# Nanobody substitutions against a DUF1801 domain-containing protein from Alphaproteobacteria

Target sequence: MVDNVENFRARIDPQSLDTVDALRALIERSHSGLTERIKWNAPSFAVGDEDRITLGVERSGGVRVVFHRGAKPRSSEGFSFQDSAGIARWLAPDRGIVIFRNREDVEERAEAFLDLCTRWLAATS

Starting nanobody, numbered sequentially along the chain: QVKLEESGGGSVQTGGSLRLTCAASGRGFSRYIIGWFRQAPGKEREFVSGITSNGGSTGYADSVKGRFTISRDNAKNTVDLQMNSLKPEDTAIYYCAAAEDGRMIDFADDIAYWGQGTQVTVSS

Modelled complex:
């Protein structure tokens, strides 16, 4: 059962854990007042009660980061957001995905990722 | 690869109950997050309920909380949705959905496999 972040961390392989923890650290630095919880067996970061960034471990061992505006149905009409560094793949104006292969990949793109998280959380607060 | 088949749909009166079953064929069902979506005529498909691969966590749309209960039996490769206190607005085609672990079952774009759907009709 995965009901908290420590249980999640205990269940994944060491390489994925290393990558996840590096990403969690950057996300935590990007915005004050984040709440981390488990959503659908993976760490999710919320502002208030609204989830905004959710992680997932890929079968390949990489880690997926999803930028989103929660589960509620909502129109993307009038919402826009610019991923200046272009590091995410955007499936909708308010849903983007970045996949990191391992911790080295996180470190190589850390500055751009931190900036993306900061801007995303500011835009969706 | 997983194939999903829904059963248990039908017609009931307001206040009635139905139990939907999503049966899976193929290996790997126990690794998937399973959920139910529904689609009323002229509306977009909307999330109803979901359950994690190990059954440890469940989620519900606000409109069904307290009335619907999701459960799974990985030995039988089934997920059930018990629907109580049904209302006319619950009338829809109900779809079983499967997402890979680490995906968001409550987001339709993350769904890897869909069932064919089963009709639920709730009359006044």
């Amino acid at each position: 059962m995965v009901d908290n972040v420590e249980n999640f961390r205990a269940r994944i392989d060491p390489q994925s854990l290393d990558t996840v923890d590096a990403l969690r650290a950057l996300i935590e630095r990007s915005h004050s007042g984040l709440t981390e919880r488990i959503k659908w067996n993976a760490p999710s970061f919320a502002v208030g009660d609204e989830d905004r960034i959710t992680l997932g471990v890929e079968r390949s061992g990489g880690v997926r980061v999803v930028f989103h505006r929660g589960a509620k149905p909502r129109s993307s009409e009038g919402f826009s957001f610019q991923d200046s560094a272009g590091i995410a793949r955007w499936l909708a104006p308010d849903r983007g995905i970045v996949i990191f292969r391992n911790r080295e990949d996180v470190e190589e793109r850390a500055e751009a990722f931190l900036d993306l998280c900061t801007r995303w959380l500011a835009a969706t607060s | 690869q997983v194939k999903l088949e829904e059963s248990g749909g039908g017609s009931v009166q307001t206040g009635g109950s139905l139990r939907l079953t999503c049966a899976a064929s193929g290996r790997g069902f126990s690794r998937y997050i399973i959920g139910w979506f529904r689609q009323a005529p002229g509306k977009e498909r909307e999330f109803v309920s979901g359950i994690t691969s190990n059954g440890g966590s469940t989620g519900y749309a606000d409109s069904v909380k307290g009335r619907f209960t999701i459960s799974r039996d990985n030995a039988k490769n089934t997920v059930d949705l018990q629907m109580n206190s049904l209302k006319p607005e619950d009338t829809a085609i109900y779809y079983c959905a499967a997402a890979e672990d680490g995906r968001m079952i409550d987001f339709a774009d993350d769904i890897a496999y869909w069932g064919q759907g089963t009709q639920v009709t709730v009359s006044s």

All structures and outcomes described here were computed, and no affinity was measured.

## E100D+D101N+R103K+D106E

E100D+D101N+R103K+D106E, all in CDR3, improved predicted binding over the starting design and became the current lead. Asp100 formed a salt bridge with target Arg59, which Glu100 had only grazed. The longer Glu106 reached target Lys39 while keeping its contacts with Trp40 and Ala71. Lys103 lost the arginine's salt bridge to target Glu58, Asn101 made little contact, and target Arg95 switched partners from Asp110 to Asp109. The new charge pairs may have outweighed the loss.

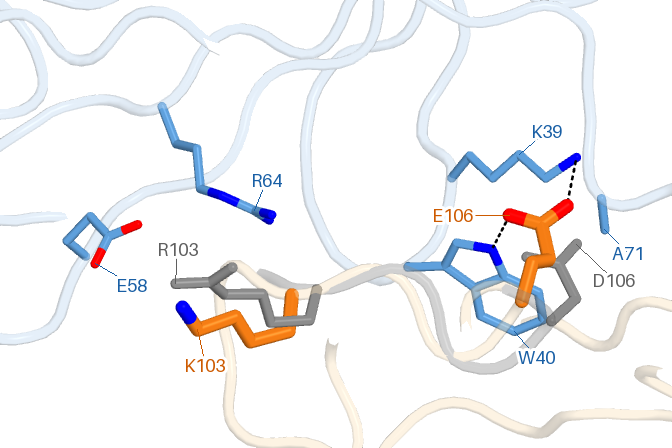
Binder D106E and R103K near target Lys39, Trp40, Glu58 and Arg64, with old side chains gray, new ones orange and target residues blue. Only one of the repeated predictions is pictured each time, with dashes for its possible hydrogen bonds; the text goes by what most predictions agree on, which may be fewer bonds.

## G56M+G59V+G102Y

G56M+G59V+G102Y was predicted to destabilize the complex severely, and no reliable pose was found. In CDR2, Gly56 had made no lasting contact and Gly59 had brushed target Trp40. Gly102 had lain close to target Gly56, Val57 and Arg64. Replacing three glycines may have crowded the interface or restricted the loop backbones.

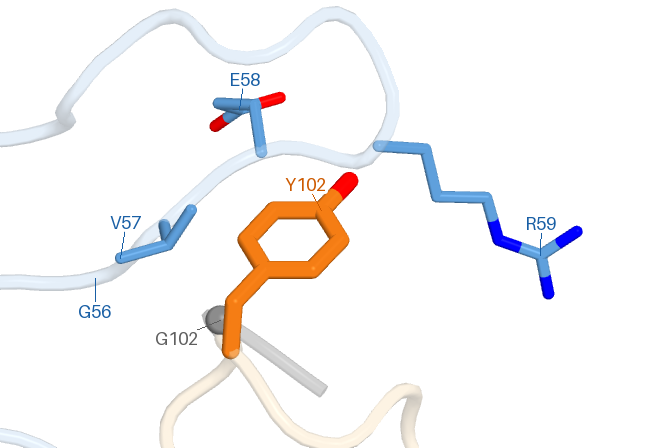
Binder G102Y, overlaid on the earlier pose, near target Gly56, Val57, Glu58 and Arg59.

## R31I+I51V+G102D+F107Y

With R31I+I51V+G102D+F107Y, predicted affinity decreased sharply and the nanobody's placement became uncertain. Removing Arg31 from beside target Arg59 should have eased repulsion, and Ile51 had been peripheral. However, Asp102 would have brought negative charge near target Glu58, and Tyr107 added a hydroxyl to a ring that had rested against target His68, Gly70 and Arg95. Either could have contributed.

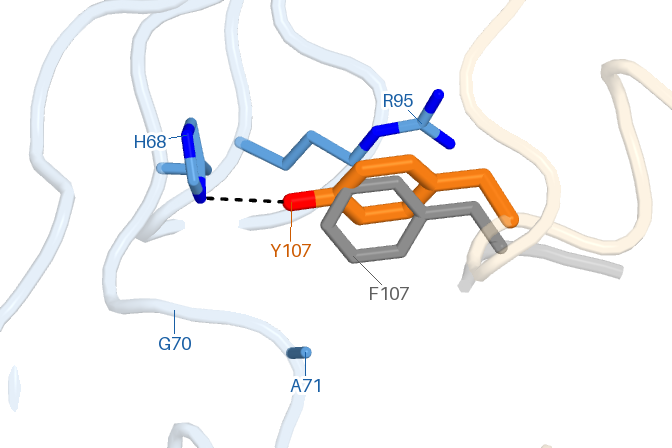
Binder F107Y with target His68, Gly70, Ala71 and Arg95.

## G50W+T58L+N101Y+I105W

The G50W+T58L+N101Y+I105W design was expected to be a much weaker binder and could not be docked with confidence. Ile105 had pressed against target Trp40, with Gly50 and Thr58 at the edge of the same indole, while Asn101 had skimmed target Val57. Two added tryptophans plausibly overfilled the space around Trp40.

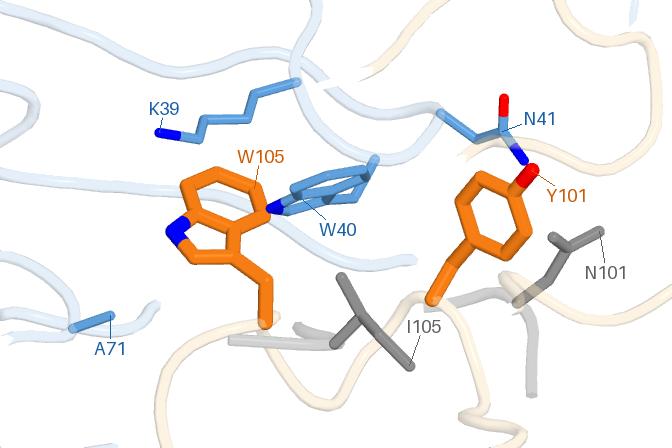
Binder N101Y and I105W, overlaid on the earlier pose, near target Lys39, Trp40, Asn41 and Ala71.

## I33L+D100E+F107Y

The predicted effect of I33L+D100E+F107Y was strongly negative, leaving no well-defined complex. Although chemically conservative, each substitution altered an established contact: Ile33 in CDR1 with target Trp40, Asp100 with target Arg59, and Phe107 with the surface around target His68. Small changes in branching and reach may have added up.

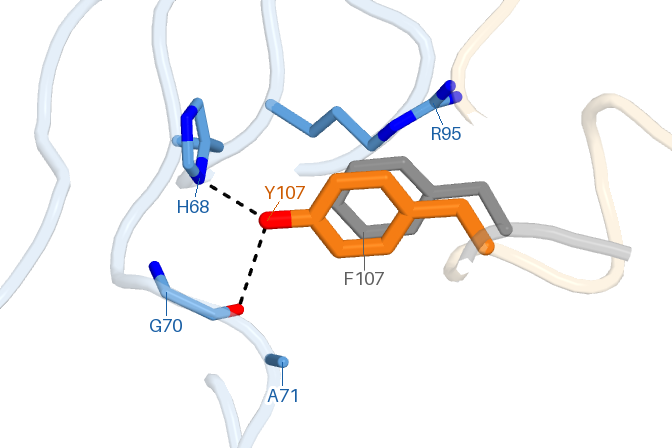
Binder F107Y beside target His68, Gly70, Ala71 and Arg95.

## T52V+S53G+F107Y

T52V+S53G+F107Y reduced predicted binding. Val52 kept the threonine's contacts with target Trp40 and Asn41, whereas Gly53 lost the serine's light touch on Asn41. Tyr107 hydrogen-bonded to the backbone of target Gly70 and stayed against Arg95, but gave up packing with His68 and Gly70. The Arg95 salt bridge returned from binder Asp109 to Asp110. The new hydrogen bond apparently did not make up for the other changes.

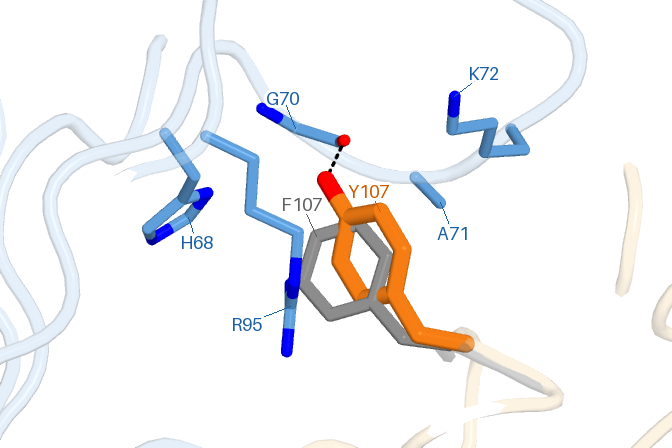
Binder F107Y among target His68, Gly70, Ala71, Lys72 and Arg95.

## S53M+G102M+E106H

For S53M+G102M+E106H, predicted affinity fell steeply, and no binding mode was resolved. His106 removed the carboxylate that had paired with target Lys39, at a position that also hydrogen-bonded to Trp40. The methionines replaced small residues near target Asn41 and Val57, where there may have been too little room.

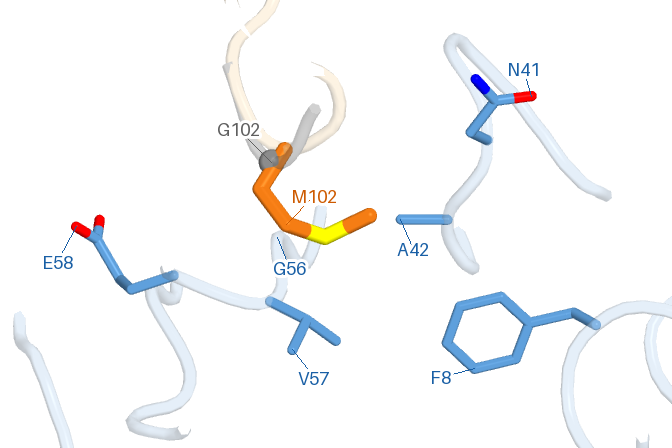
Binder G102M, overlaid on the earlier pose, near target Asn41, Gly56, Val57 and Glu58.

## S57W

S57W alone was predicted to destabilize the complex greatly, with no dependable pose remaining. Ser57 in CDR2 had made only glancing contact with target Val2. An indole probably did not fit between this loop and the target, which suggests that a lightly contacting residue need not have free space around it.

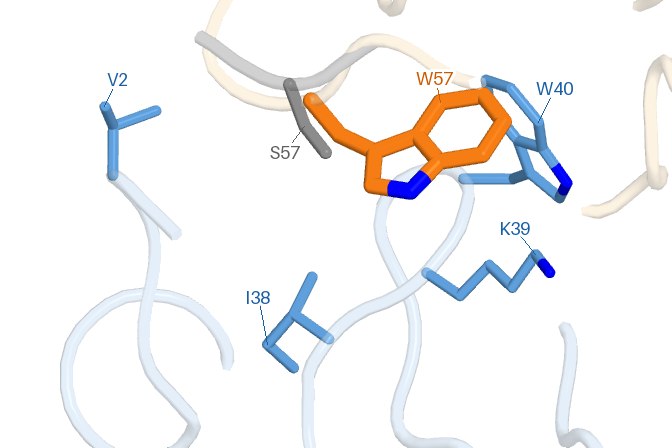
Binder S57W, overlaid on the earlier pose, near target Val2, Ile38, Lys39 and Trp40.

## D100N+N101D+D109F

D100N+N101D+D109F gave a design expected to bind far more weakly, and its orientation was unresolved. Asn100 and Phe109 removed the charges that had paired with target Arg59 and Arg95. Losing both salt bridges was a likely cause, and any effect of Asp101, near target Val57, could not be separated out.

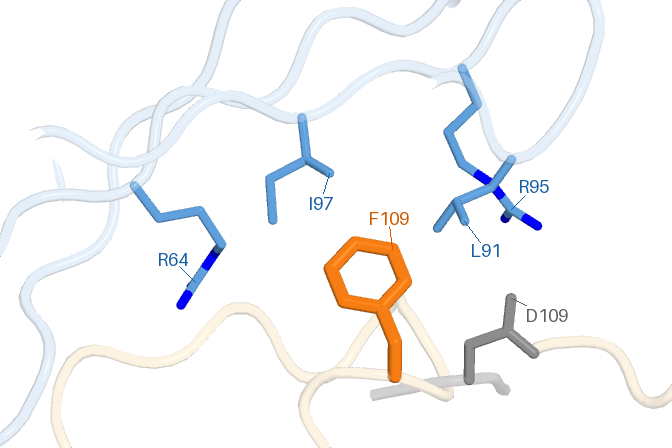
Binder D109F with target Arg64, Leu91, Arg95 and Ile97.

## N101D+G102S+A112D

N101D+G102S+A112D increased predicted affinity, and this design replaced the current lead. The restored Asp101 hydrogen-bonded through its backbone to target Asn41. Ser102 settled against target Glu58, where glycine had made only faint contacts with neighboring residues. Position 112 had no persistent contact before or after. A small polar side chain at 102 may have filled a narrow gap, although no substitution was tested alone.

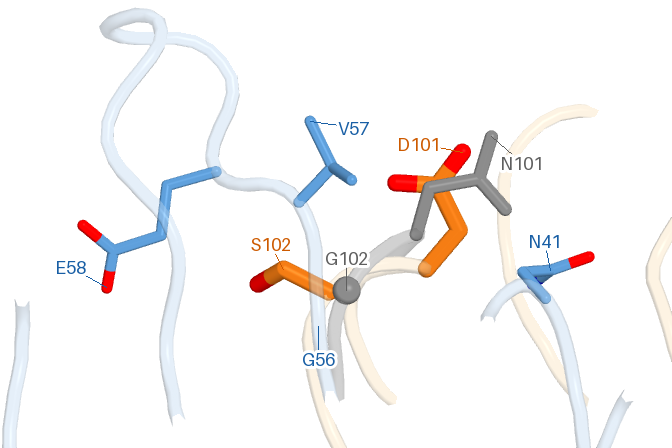
Binder G102S and N101D with target Asn41, Gly56, Val57 and Glu58.

## R31K+G59P+E106D+D110F

Predicted binding for R31K+G59P+E106D+D110F was greatly reduced. The shorter Asp106 retained target Trp40 and Ala71 but no longer reached Lys39. Phe110 exchanged the current lead's salt bridge with target Arg64 for nonpolar contacts with Val66 and Ile97. Pro59 leaned against target Trp40, Lys31 stayed marginal, and Ser102 left target Glu58 to hydrogen-bond with Val57 and Arg64. The added packing seemingly failed to offset the lost charge pairs, and proline may also have strained CDR2.

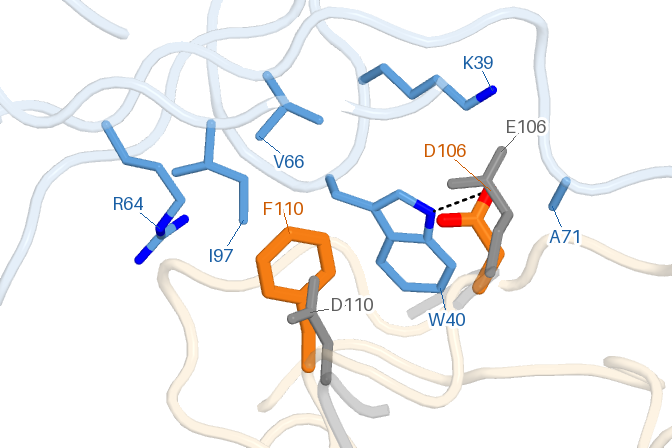
Binder E106D and D110F with target Lys39, Trp40, Arg64, Val66 and Ile97.

## T52S+S53G+M104S+A108P

The predicted effect of T52S+S53G+M104S+A108P was large and negative, with no credible placement on the target. Met104 had spanned target Trp40, Thr54, Val66 and His68, a largely nonpolar patch that serine was too short and polar to cover. Pro108 could have distorted CDR3 from a noncontacting position. The other two substitutions trimmed side chains beside target Trp40 and Asn41.

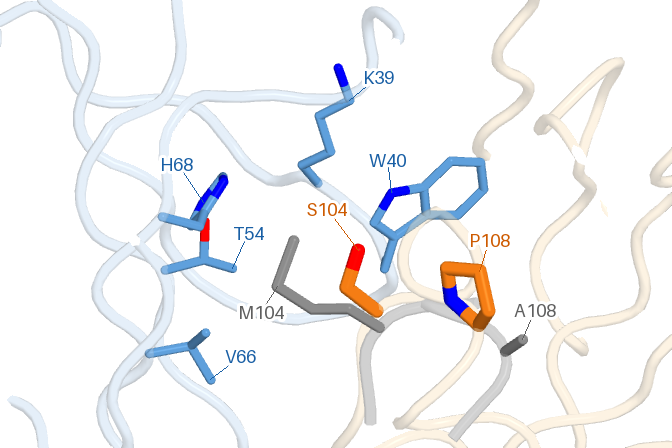
Binder M104S and A108P near target Trp40, Thr54, Val66 and His68.

## T52S

T52S by itself was predicted to stabilize the complex substantially and became the current lead. Ser52 remained against target Trp40, while its CDR2 neighbors gained hydrogen bonds: Ser53 to target Asn41, Gly56 to the Asp3 backbone, and Ser57 to the Ile38 backbone. Removing one methyl group probably let the loop sit closer. The preceding design's decline therefore most likely arose from its other substitutions.

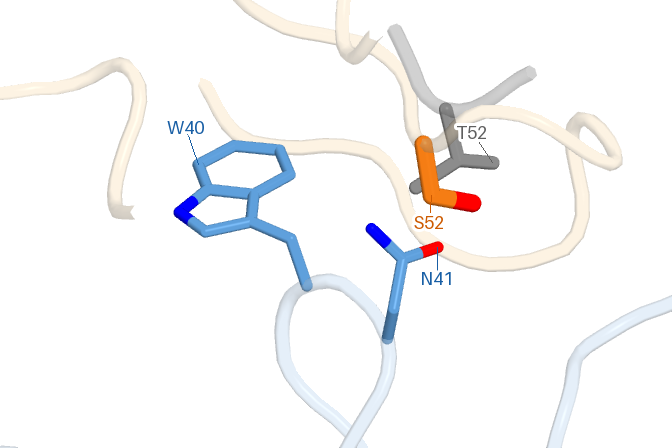
Binder T52S beside target Trp40 and Asn41.

## D101E

D101E was expected to yield a weaker binder than the current lead. Glu101 preserved the backbone hydrogen bond to target Asn41, and binder Ser57 gained one to the backbone of target Trp40. These contacts did not explain the decrease.

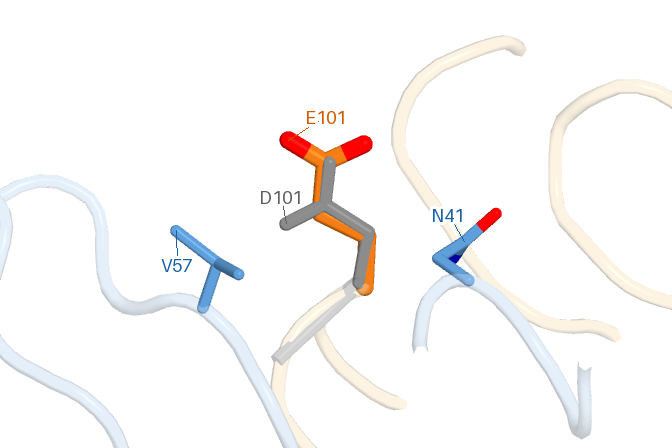
Binder D101E near target Asn41 and Val57.

## S102F+E106Y+F107V

S102F+E106Y+F107V lowered predicted affinity drastically, and the complex could not be modelled reliably. Phe102 put a ring where serine had fitted against target Glu58. Tyr106 replaced the glutamate hydrogen-bonded to target Trp40, and Val107 removed the ring that had covered target His68, Gly70, Ala71 and Arg95. Crowding and lost packing may both have mattered.

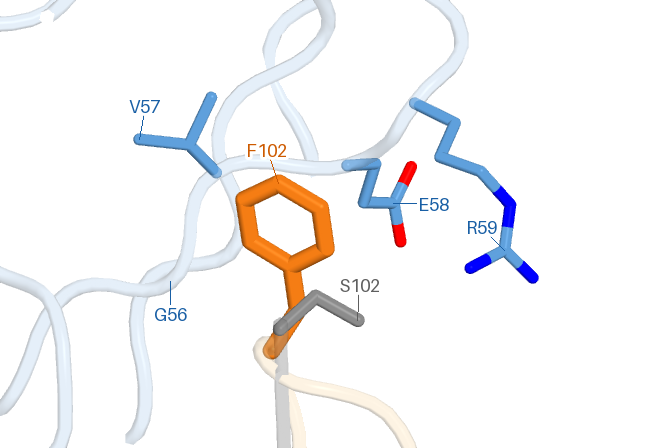
Binder S102F, overlaid on the earlier pose, near target Gly56, Val57, Glu58 and Arg59.

## N54R+G56S+D110R

With N54R+G56S+D110R, predicted binding was much reduced and no convincing pose emerged. Arg110 replaced the acidic partner of target Arg64 with a like charge, and Arg54 added positive charge near target Arg11 as well as Asp3. Ser56 may also have disturbed the conformation in which glycine had bonded to the backbone of target Asp3.

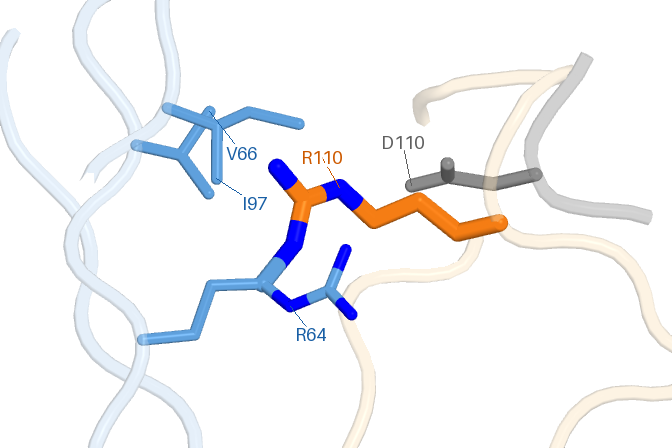
Binder D110R with target Arg64, Val66 and Ile97.

## S53D+G59A+S102T

S53D+G59A+S102T had a strongly negative predicted effect. Asp53 kept a side-chain hydrogen bond to target Asn41 but lost the backbone one, and Ala59 moved against target Trp40. Thr102 contacted target Arg59 and Arg64 instead of Glu58, and Asp101 gained a salt bridge with Arg59. Meanwhile, binder Phe47, Gly56 and Asp110 lost their contacts with target Trp40, Asp3 and Arg64, respectively. Slightly larger side chains may have shifted the whole nanobody.

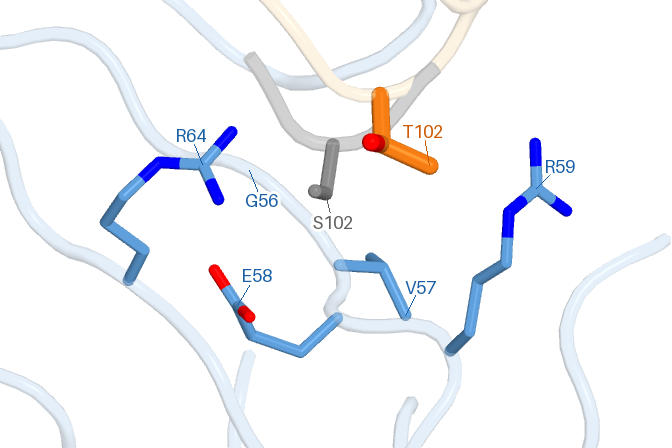
Binder S102T with target Val57, Glu58, Arg59 and Arg64.

## Final design and interface preferences

The best design overall carried T52S+E100D+G102S+R103K+D106E+A112D, with position 101 back at aspartate. It had a confidently modelled interface and was expected to be a much stronger binder than the starting design.

Final sequence: QVKLEESGGGSVQTGGSLRLTCAASGRGFSRYIIGWFRQAPGKEREFVSGISSNGGSTGYADSVKGRFTISRDNAKNTVDLQMNSLKPEDTAIYYCAAADDSKMIEFADDIDYWGQGTQVTVSS

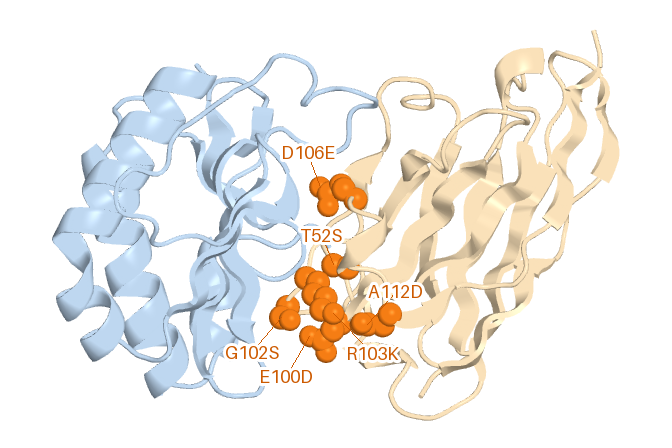
The final complex, with the target pale blue, the binder pale orange and side chains differing from the start shown as orange spheres.

The predictions favored a close fit around target Trp40, supplied by binder Ile33, Phe47, Ser52, Ser57, Met104, Ile105 and Glu106. Nonpolar Met104 extended this contact to target Thr54, Val66 and His68, and the Phe107 ring covered the surface from His68 to Arg95.

They also favored acidic CDR3 residues facing the target's arginines: Asp100 for Arg59, Asp109 for Arg95 and Asp110 for Arg64. Aspartate was preferred to glutamate at 101. Small residues suited the remaining positions, with Ser102 against target Glu58 and a compact CDR2 whose Ser53, Gly56 and Ser57 hydrogen-bonded to target Asn41, Asp3 and Ile38. Serine at 52 gave the only predicted gain traceable to a single substitution.

The predictions argued against bulk in CDR2 or at 102, loss or reversal of the acidic charges, a small polar residue at 104, and replacement of Phe107. Apart from tryptophan at 57, these cautions rested on designs with several substitutions and were less certain for any one position.